# Tuning an antibody Fv against a cyanobacterial gamma-glutamylcyclotransferase

The target, gamma-glutamylcyclotransferase from Cyanophyceae: MRVFVYGTLKPGERFHQSYCADRLTSAQPAIARGQLFHLSLCGYPAMIVGDRQVRGFLLSFTEPSILSNLDWLEDYDPNSSPELNDYNRQEIEVFDTDGNSLGQAWAYIMNPERVRANGGIDLIDGWWEGNKY

The starting Fv, with heavy (HC) and light (LC) variable domains: VH: EVKLVESGGGLVQPGGSLKLSCATSGFTLSRSNMYWVRQNSEKRLEWVAFIKPLPSSIFYADIVKGRFTISRDNAKNTLYLQMSRLKSEDTAMYYCTRYEKSLDGETVRLNLDDDWGQGTLVTVSA VL: DIQMTQTTSSLSASLGDRVTISCRASQDVKNPLNWYQQKPDGTVKLLIFYASFRASGVPSRFSGSGSGTDYSLTISNLEQEDIATYFCQQDRSRPRTFGGGTKLEIL

Modelled complex:
């Protein structure tokens, strides 16, 4: 089970150790298509659908239960209307740093309207660092 | 310190209306997930409605859809529940709750703040 | 909707005892399972969240366990102030749903 992470769950970021580190089989730098924002009213990032590059990591896990933990943290309920969720989980294509496809991975995507409402600051280089905010 | 204080309950006839208030302090109401939860005479708890942070998304329990309206006034730090066409089965203690999932940045641990008011009693009786 | 069942509605125990209160879900909850204490005066307080995490300020004699559809709250070394009704609640899928409660009395 593979998840693309771009924010607080990345290696070296605040929450990686709690949710990810002891359960990983691998972590590698990866790129996905989208747009990345810092949510100034929340203090964490969000990715929306788009054509630019979002830089992050592809994390692989042995246990499927990790996805349930992330769903709870990200306030994602697959049985709810998408507007009731903070993020919506979907599969996206991810690439290595050389541009080769790594296949599909899960990612948490925010609706652009919610990004705007939460004071989204466009991160043009597609990279979020928690210590900068 | 977080405080939630409900008011506006009372005795009302079937078909009547009431507006409940929840005065809040110690947190930013506009940025919080807020619920109304009720407890009937058999002590069963059920959620009634919730409102998410801005942009506010609102969700109602099926049994109250079309009759109840949740709203908030961020300037007054007050959450509301407007109840209309009340039925005997709406008789309950109504609680205002704040439900916030987070991670503690210092300890990197899961946290849940689930703060409840004292409740306000609604009695629907002929 | 996920239905939560607490088959024991009332439980009696002595001071210093260890008691276990059970909660069963109609579907796999996958850990977002909370426990609440309601005192006789009606005050409601979160005790345990996400199956096993203690909420802030909750004594270590309260612990939660379980997975899937079966969850438990354990209270060790019962004290007089533990007289209350205990509710489980799932937060896996909307709507959030509560168990029927287990009233604890101390003999």

Numbering runs sequentially along each chain, and residues without an HC or LC label belong to the target. All structures and outcomes here are computed, and none comes from an experiment.

The site includes a helix carrying Ser68, Asn69, Asp71, Trp72 and Leu73, followed by an acidic stretch from Asp75 to Asp86. Nearby are a patch around Phe15 and Tyr19 and another helix bearing Glu113, Arg114, Ala117 and Asn118.

In the starting model, both chains surround Trp72, while HC Leu103 and HC Leu110 lie against Tyr19. HC Lys52, HC Lys101, LC Arg92 and LC Arg94 form salt bridges with target aspartates.

## Trial 1: LC positions 30, 50 and 94

Together, LC p.Lys30Arg, p.Tyr50Arg and p.Arg94Pro are predicted to weaken binding greatly. The complex can no longer be modelled with confidence, so we have only the old contacts to go on.

LC Lys30 just grazes Ser68, and LC Tyr50 hydrogen-bonds to Asn69 while resting against Trp72. LC Arg94 pairs with Asp75 and hydrogen-bonds to Asp77, Ser80, Leu84 and Asn85. Proline has neither the charge nor a backbone NH, which makes it a natural suspect, but the three changes cannot be separated. None is kept.

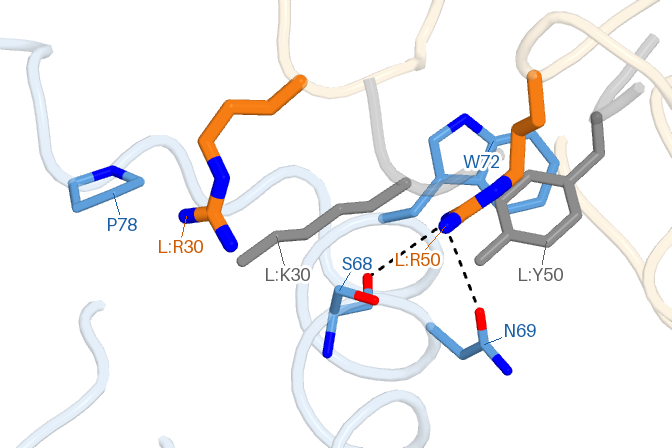
LC p.Tyr50Arg and p.Lys30Arg with Ser68, Asn69, Trp72 and Pro78; in the close-ups, old side chains are gray, new ones orange and target residues blue. Each close-up shows one of several predicted models, with close polar atoms joined by dashes; the text counts only contacts that most of the models share.

## Trial 2: LC position 92

With LC p.Arg92Gln, predicted binding is about the same. The CDR-L3 arginine forms a salt bridge with Asp71, whereas neutral glutamine only brushes Asp77. Elsewhere, HC Arg31 gains a hydrogen bond to the Leu41 backbone. The bridge may be worth little, or the gain may offset its loss. The starting Fv remains the best design so far.

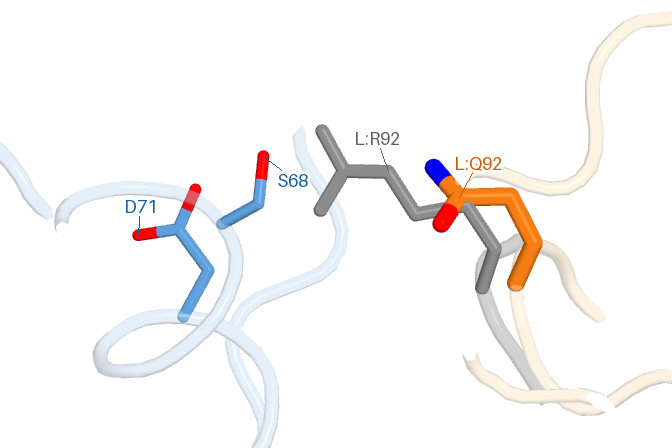
LC p.Arg92Gln, shown with Ser68 and Asp71.

## Trial 3: LC position 92

LC p.Arg92Ser also leaves the modelled interface about as good as before. Again the Asp71 bridge goes, the new residue makes only a glancing contact with Asp77, and HC Arg31 bonds to Leu41. Since a short and a longer neutral residue behave alike, this position seems to depend little on charge or reach. The arginine stays.

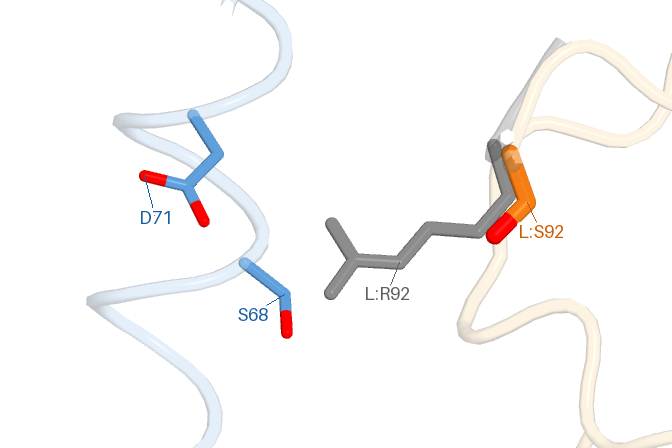
LC p.Arg92Ser, shown with Ser68 and Asp71.

## Trial 4: LC position 50

Taken alone, LC p.Tyr50Asp is computed to be roughly neutral. In CDR-L2, aspartate gives up the tyrosine's hydrogen bond to Asn69 and its ring contact with Trp72, and scarcely reaches Asn69 at all. HC Lys101 also loses Asp75, and HC Leu103 leaves Tyr19.

In exchange, HC Tyr99 hydrogen-bonds to Trp72 and HC Ser57 meets Leu84. The interface appears to compensate by rearranging, and the change is not carried forward.

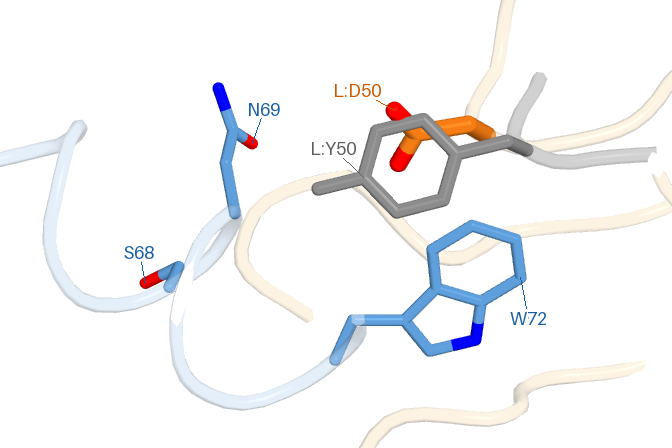
LC p.Tyr50Asp beside Ser68, Asn69 and Trp72.

## Trial 5: HC position 52

Predicted binding is far weaker after HC p.Lys52Gln, and no reliable arrangement of the complex emerges. This CDR-H2 lysine bridges Asp75 and Asp86. Glutamine can donate hydrogen bonds but cannot balance neighboring carboxylates, so the positive charge is probably what matters. Set against LC Arg92, this suggests that salt bridges differ widely in value across the site. The lysine is retained.

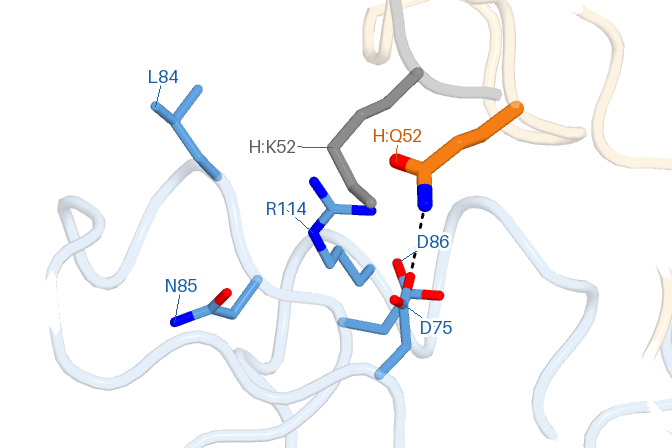
HC p.Lys52Gln among Asp75, Leu84, Asn85, Asp86 and Arg114.

## Trial 6: LC position 30

LC p.Lys30Tyr is predicted to strengthen binding. Where the flexible CDR-L1 lysine hardly meets Ser68, the tyrosine settles against it, plausibly because a ring offers a broader, more rigid surface.

The heavy chain gains too: HC Arg31 contacts Leu41 and bonds to its backbone, and the HC Leu54 backbone bonds to Arg114. Some of the benefit may therefore come from how the whole Fv sits. This becomes the best design so far.

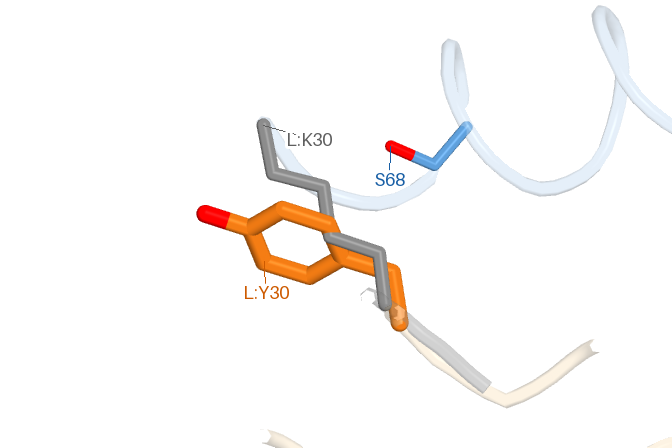
LC p.Lys30Tyr next to Ser68.

## Trial 7: HC position 54, LC positions 32 and 91

The modelled interface deteriorates when HC p.Leu54Tyr is combined with LC p.Pro32His and p.Asp91Asn. HC Leu54 lies against Ala117 and Asn118, with its backbone bonded to Arg114 and Asn118; tyrosine keeps only the Ala117 contact. LC Asn91 loses the aspartate's hydrogen bond to Trp72.

There are gains as well. LC His32 preserves the proline's contact with Trp72, reaches Asp71 and bonds to the Ser68 backbone, while LC Arg94 pairs with Asp77. The losses presumably outweigh these, though no single change can be blamed. All three are dropped.

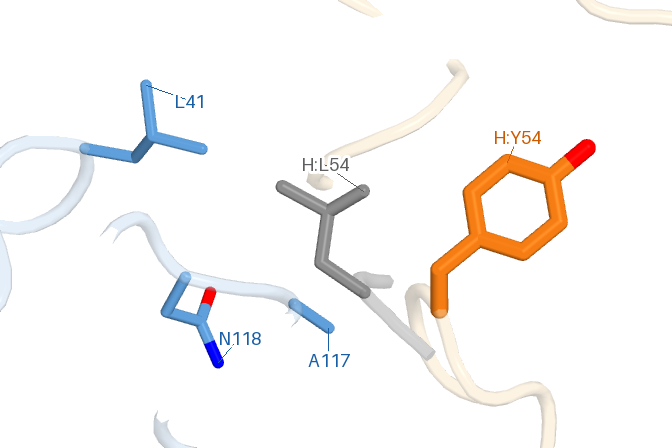
HC p.Leu54Tyr with Leu41, Ala117 and Asn118.

## Trial 8: HC position 55

The variant carrying HC p.Pro55Trp is expected to be a weaker binder. Proline fits against Glu113, Arg114 and Ala117, but the much larger tryptophan retains only Ala117. The backbone bonds from HC Leu54 to Arg114 and Asn118 disappear, as does the bond from HC Arg31 to Leu41. A compact, rigid residue seems to hold CDR-H2 close to this helix, so the proline stays.

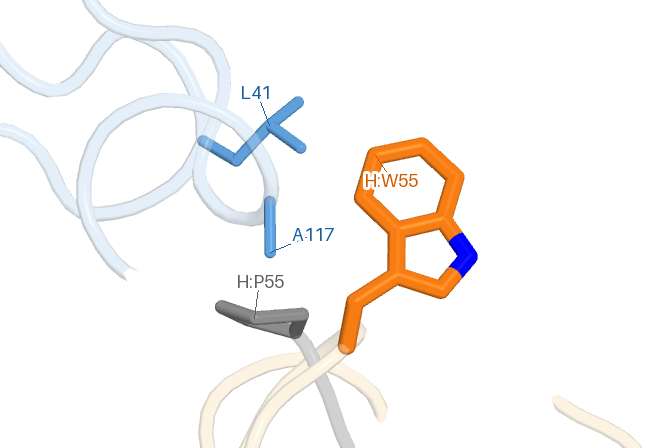
HC p.Pro55Trp near Leu41 and Ala117, with the old binder superposed on the new pose.

## Trial 9: HC position 108

HC p.Val108Trp makes little difference to predicted binding. In the best design so far, this CDR-H3 valine only skims Arg14 and Ser18. Tryptophan lies against Arg14, a common pairing for an aromatic ring, and LC Ser93 gains a hydrogen bond to Asp77. There is apparently room for bulk here, but the contacts do not explain why it earns nothing. Valine is kept.

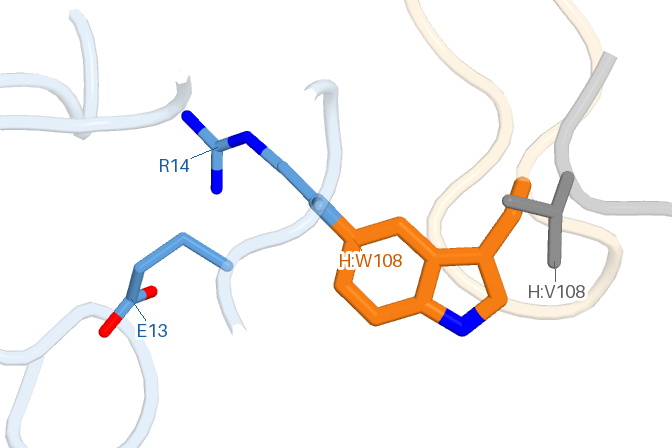
HC p.Val108Trp alongside Glu13 and Arg14.

## Trial 10: HC position 54

HC p.Leu54Asp is computed to be highly unfavorable, leaving no trustworthy model of the complex. With Arg114 nearby, an acid might look attractive, but the leucine bonds to that residue through its backbone and uses its side chain to cover Ala117 and Asn118. A carboxylate there would probably be costly to strip of water. Together with the tyrosine of trial 7, this hints at a preference for a medium-sized aliphatic residue. Leucine remains.

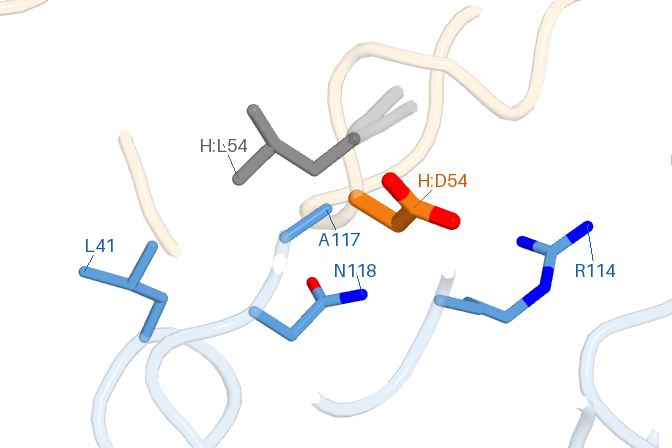
HC p.Leu54Asp with Leu41, Arg114, Ala117 and Asn118.

## Trial 11: HC position 57

The modelled interface improves with HC p.Ser57Ala. This CDR-H2 serine touches Leu84 and hydrogen-bonds to Arg114 and the Glu83 backbone. Alanine forfeits the bonds and simply nestles against Glu83 and Leu84.

Meanwhile, HC Lys52 comes into close contact with Asn85 and Asp86, despite also approaching the positive Arg114. Removing the hydroxyl may let the loop seat more snugly, which could be worth more than the lost bonds. The alanine joins LC Tyr30 in the best design so far.

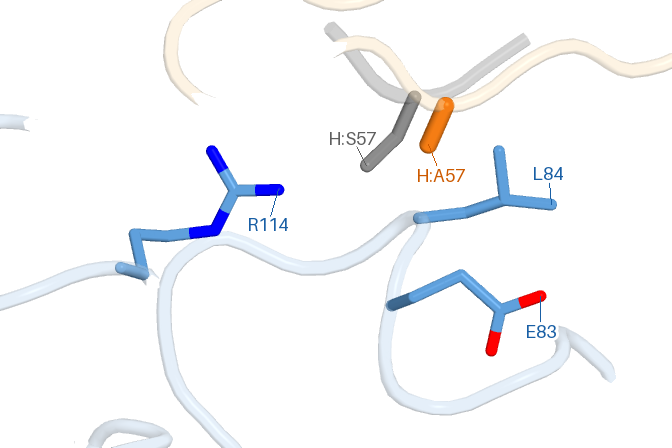
HC p.Ser57Ala with Glu83, Leu84 and Arg114.

## Trial 12: HC positions 100 and 103, LC position 32

Predicted binding is stronger with the combination of HC p.Glu100Asp, HC p.Leu103Val and LC p.Pro32Thr. HC position 100 has no persistent target contact with either acid, and LC Thr32 rests on Trp72 as the proline does. At HC position 103, leucine's contacts with Arg14 and Phe15 give way to valine's with Phe15 and Leu73, a more hydrophobic setting.

Around them, HC Leu110 meets Tyr19, the HC Val108 backbone bonds to Tyr19, and LC Tyr50 bonds to the Asn69 backbone. Hydrogen bonds from HC Lys101 and LC Asp91 to Trp72 are lost, along with the contact between HC Ala57 and Leu84. A better fit of CDR-H3 is a plausible explanation, but the credit belongs to the set. All three enter the best design so far.

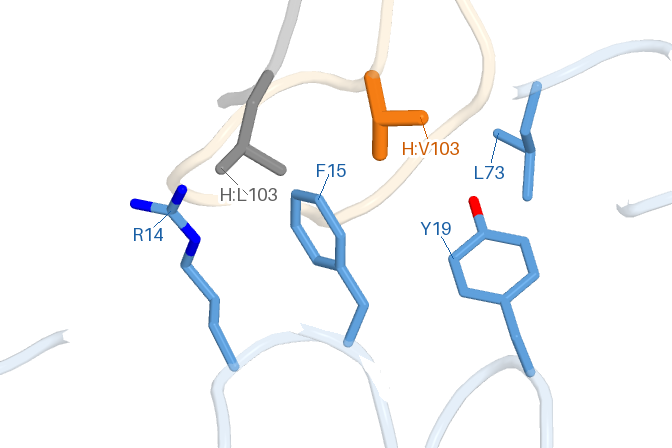
HC p.Leu103Val among Arg14, Phe15, Tyr19 and Leu73.

## Trial 13: HC position 103

HC p.Val103Thr is predicted to weaken binding. Threonine has nearly the shape of valine, with a hydroxyl replacing a methyl. It keeps Phe15 but loses Leu73, and the HC Val108 bond to Tyr19 goes too. HC Lys101 regains its bond to the Trp72 backbone, to no net benefit. The patch accepts both leucine and valine, so it likely wants a nonpolar partner. Valine stays.

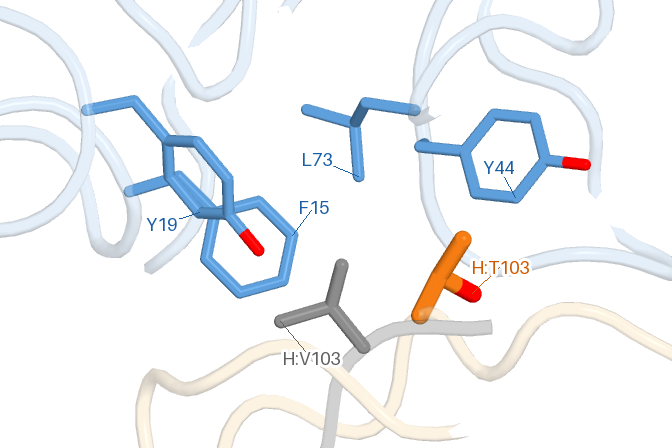
HC p.Val103Thr among Phe15, Tyr19, Tyr44 and Leu73.

## Trial 14: HC position 58

With HC p.Ile58Pro, the modelled interface deteriorates. The isoleucine makes only marginal contact with Leu84, and proline has no lasting contact. The effect seems indirect: although HC Pro55 gains Ala117, HC Lys52 loses its close fit against Asn85, Asp86 and Arg114. Proline may distort the backbone that positions this lysine, and the change is not kept.

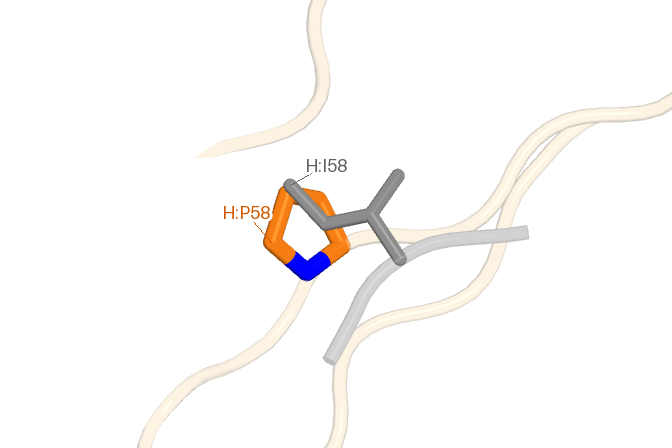
HC p.Ile58Pro, with no target residue near enough to be drawn.

## The resulting design and what the target wants

The best design overall comes from trial 12 and carries HC p.Ser57Ala, p.Glu100Asp and p.Leu103Val with LC p.Lys30Tyr and p.Pro32Thr. It is expected to be a much stronger binder than the starting Fv, and its interface is modelled with confidence.

Its sequence: VH: EVKLVESGGGLVQPGGSLKLSCATSGFTLSRSNMYWVRQNSEKRLEWVAFIKPLPSAIFYADIVKGRFTISRDNAKNTLYLQMSRLKSEDTAMYYCTRYDKSVDGETVRLNLDDDWGQGTLVTVSA VL: DIQMTQTTSSLSASLGDRVTISCRASQDVYNTLNWYQQKPDGTVKLLIFYASFRASGVPSRFSGSGSGTDYSLTISNLEQEDIATYFCQQDRSRPRTFGGGTKLEIL

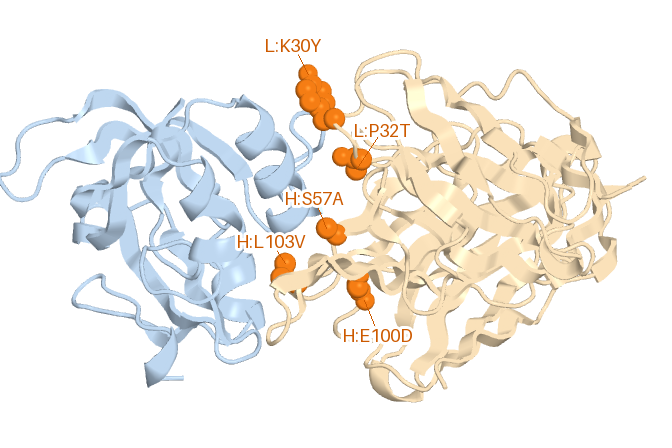
The whole final complex, with the target pale blue, the binder pale orange and side chains that differ from the start as orange spheres.

The predictions favor positive charge facing the aspartates around Asp75, most clearly at HC Lys52. LC Arg94 and HC Lys101 also pair with Asp75, though neither is tested alone. Along the Arg114 helix, they favor HC Leu54 and a compact HC Pro55, which keep backbone hydrogen bonds within reach, and beside Glu83 a small nonpolar HC Ala57.

The patch of Phe15, Tyr19 and Leu73 suits aliphatic side chains such as HC Val103 and HC Leu110. Trp72 stays enclosed by both chains. Tyrosine is favored at LC position 30, although its Ser68 contact does not persist in the final model. LC positions 50 and 92 and HC position 108 tolerate the single changes tried.

The predictions argue against neutralizing HC Lys52, putting an acid at HC position 54 or bulk at 55, placing proline at HC position 58, and adding a hydroxyl at HC position 103.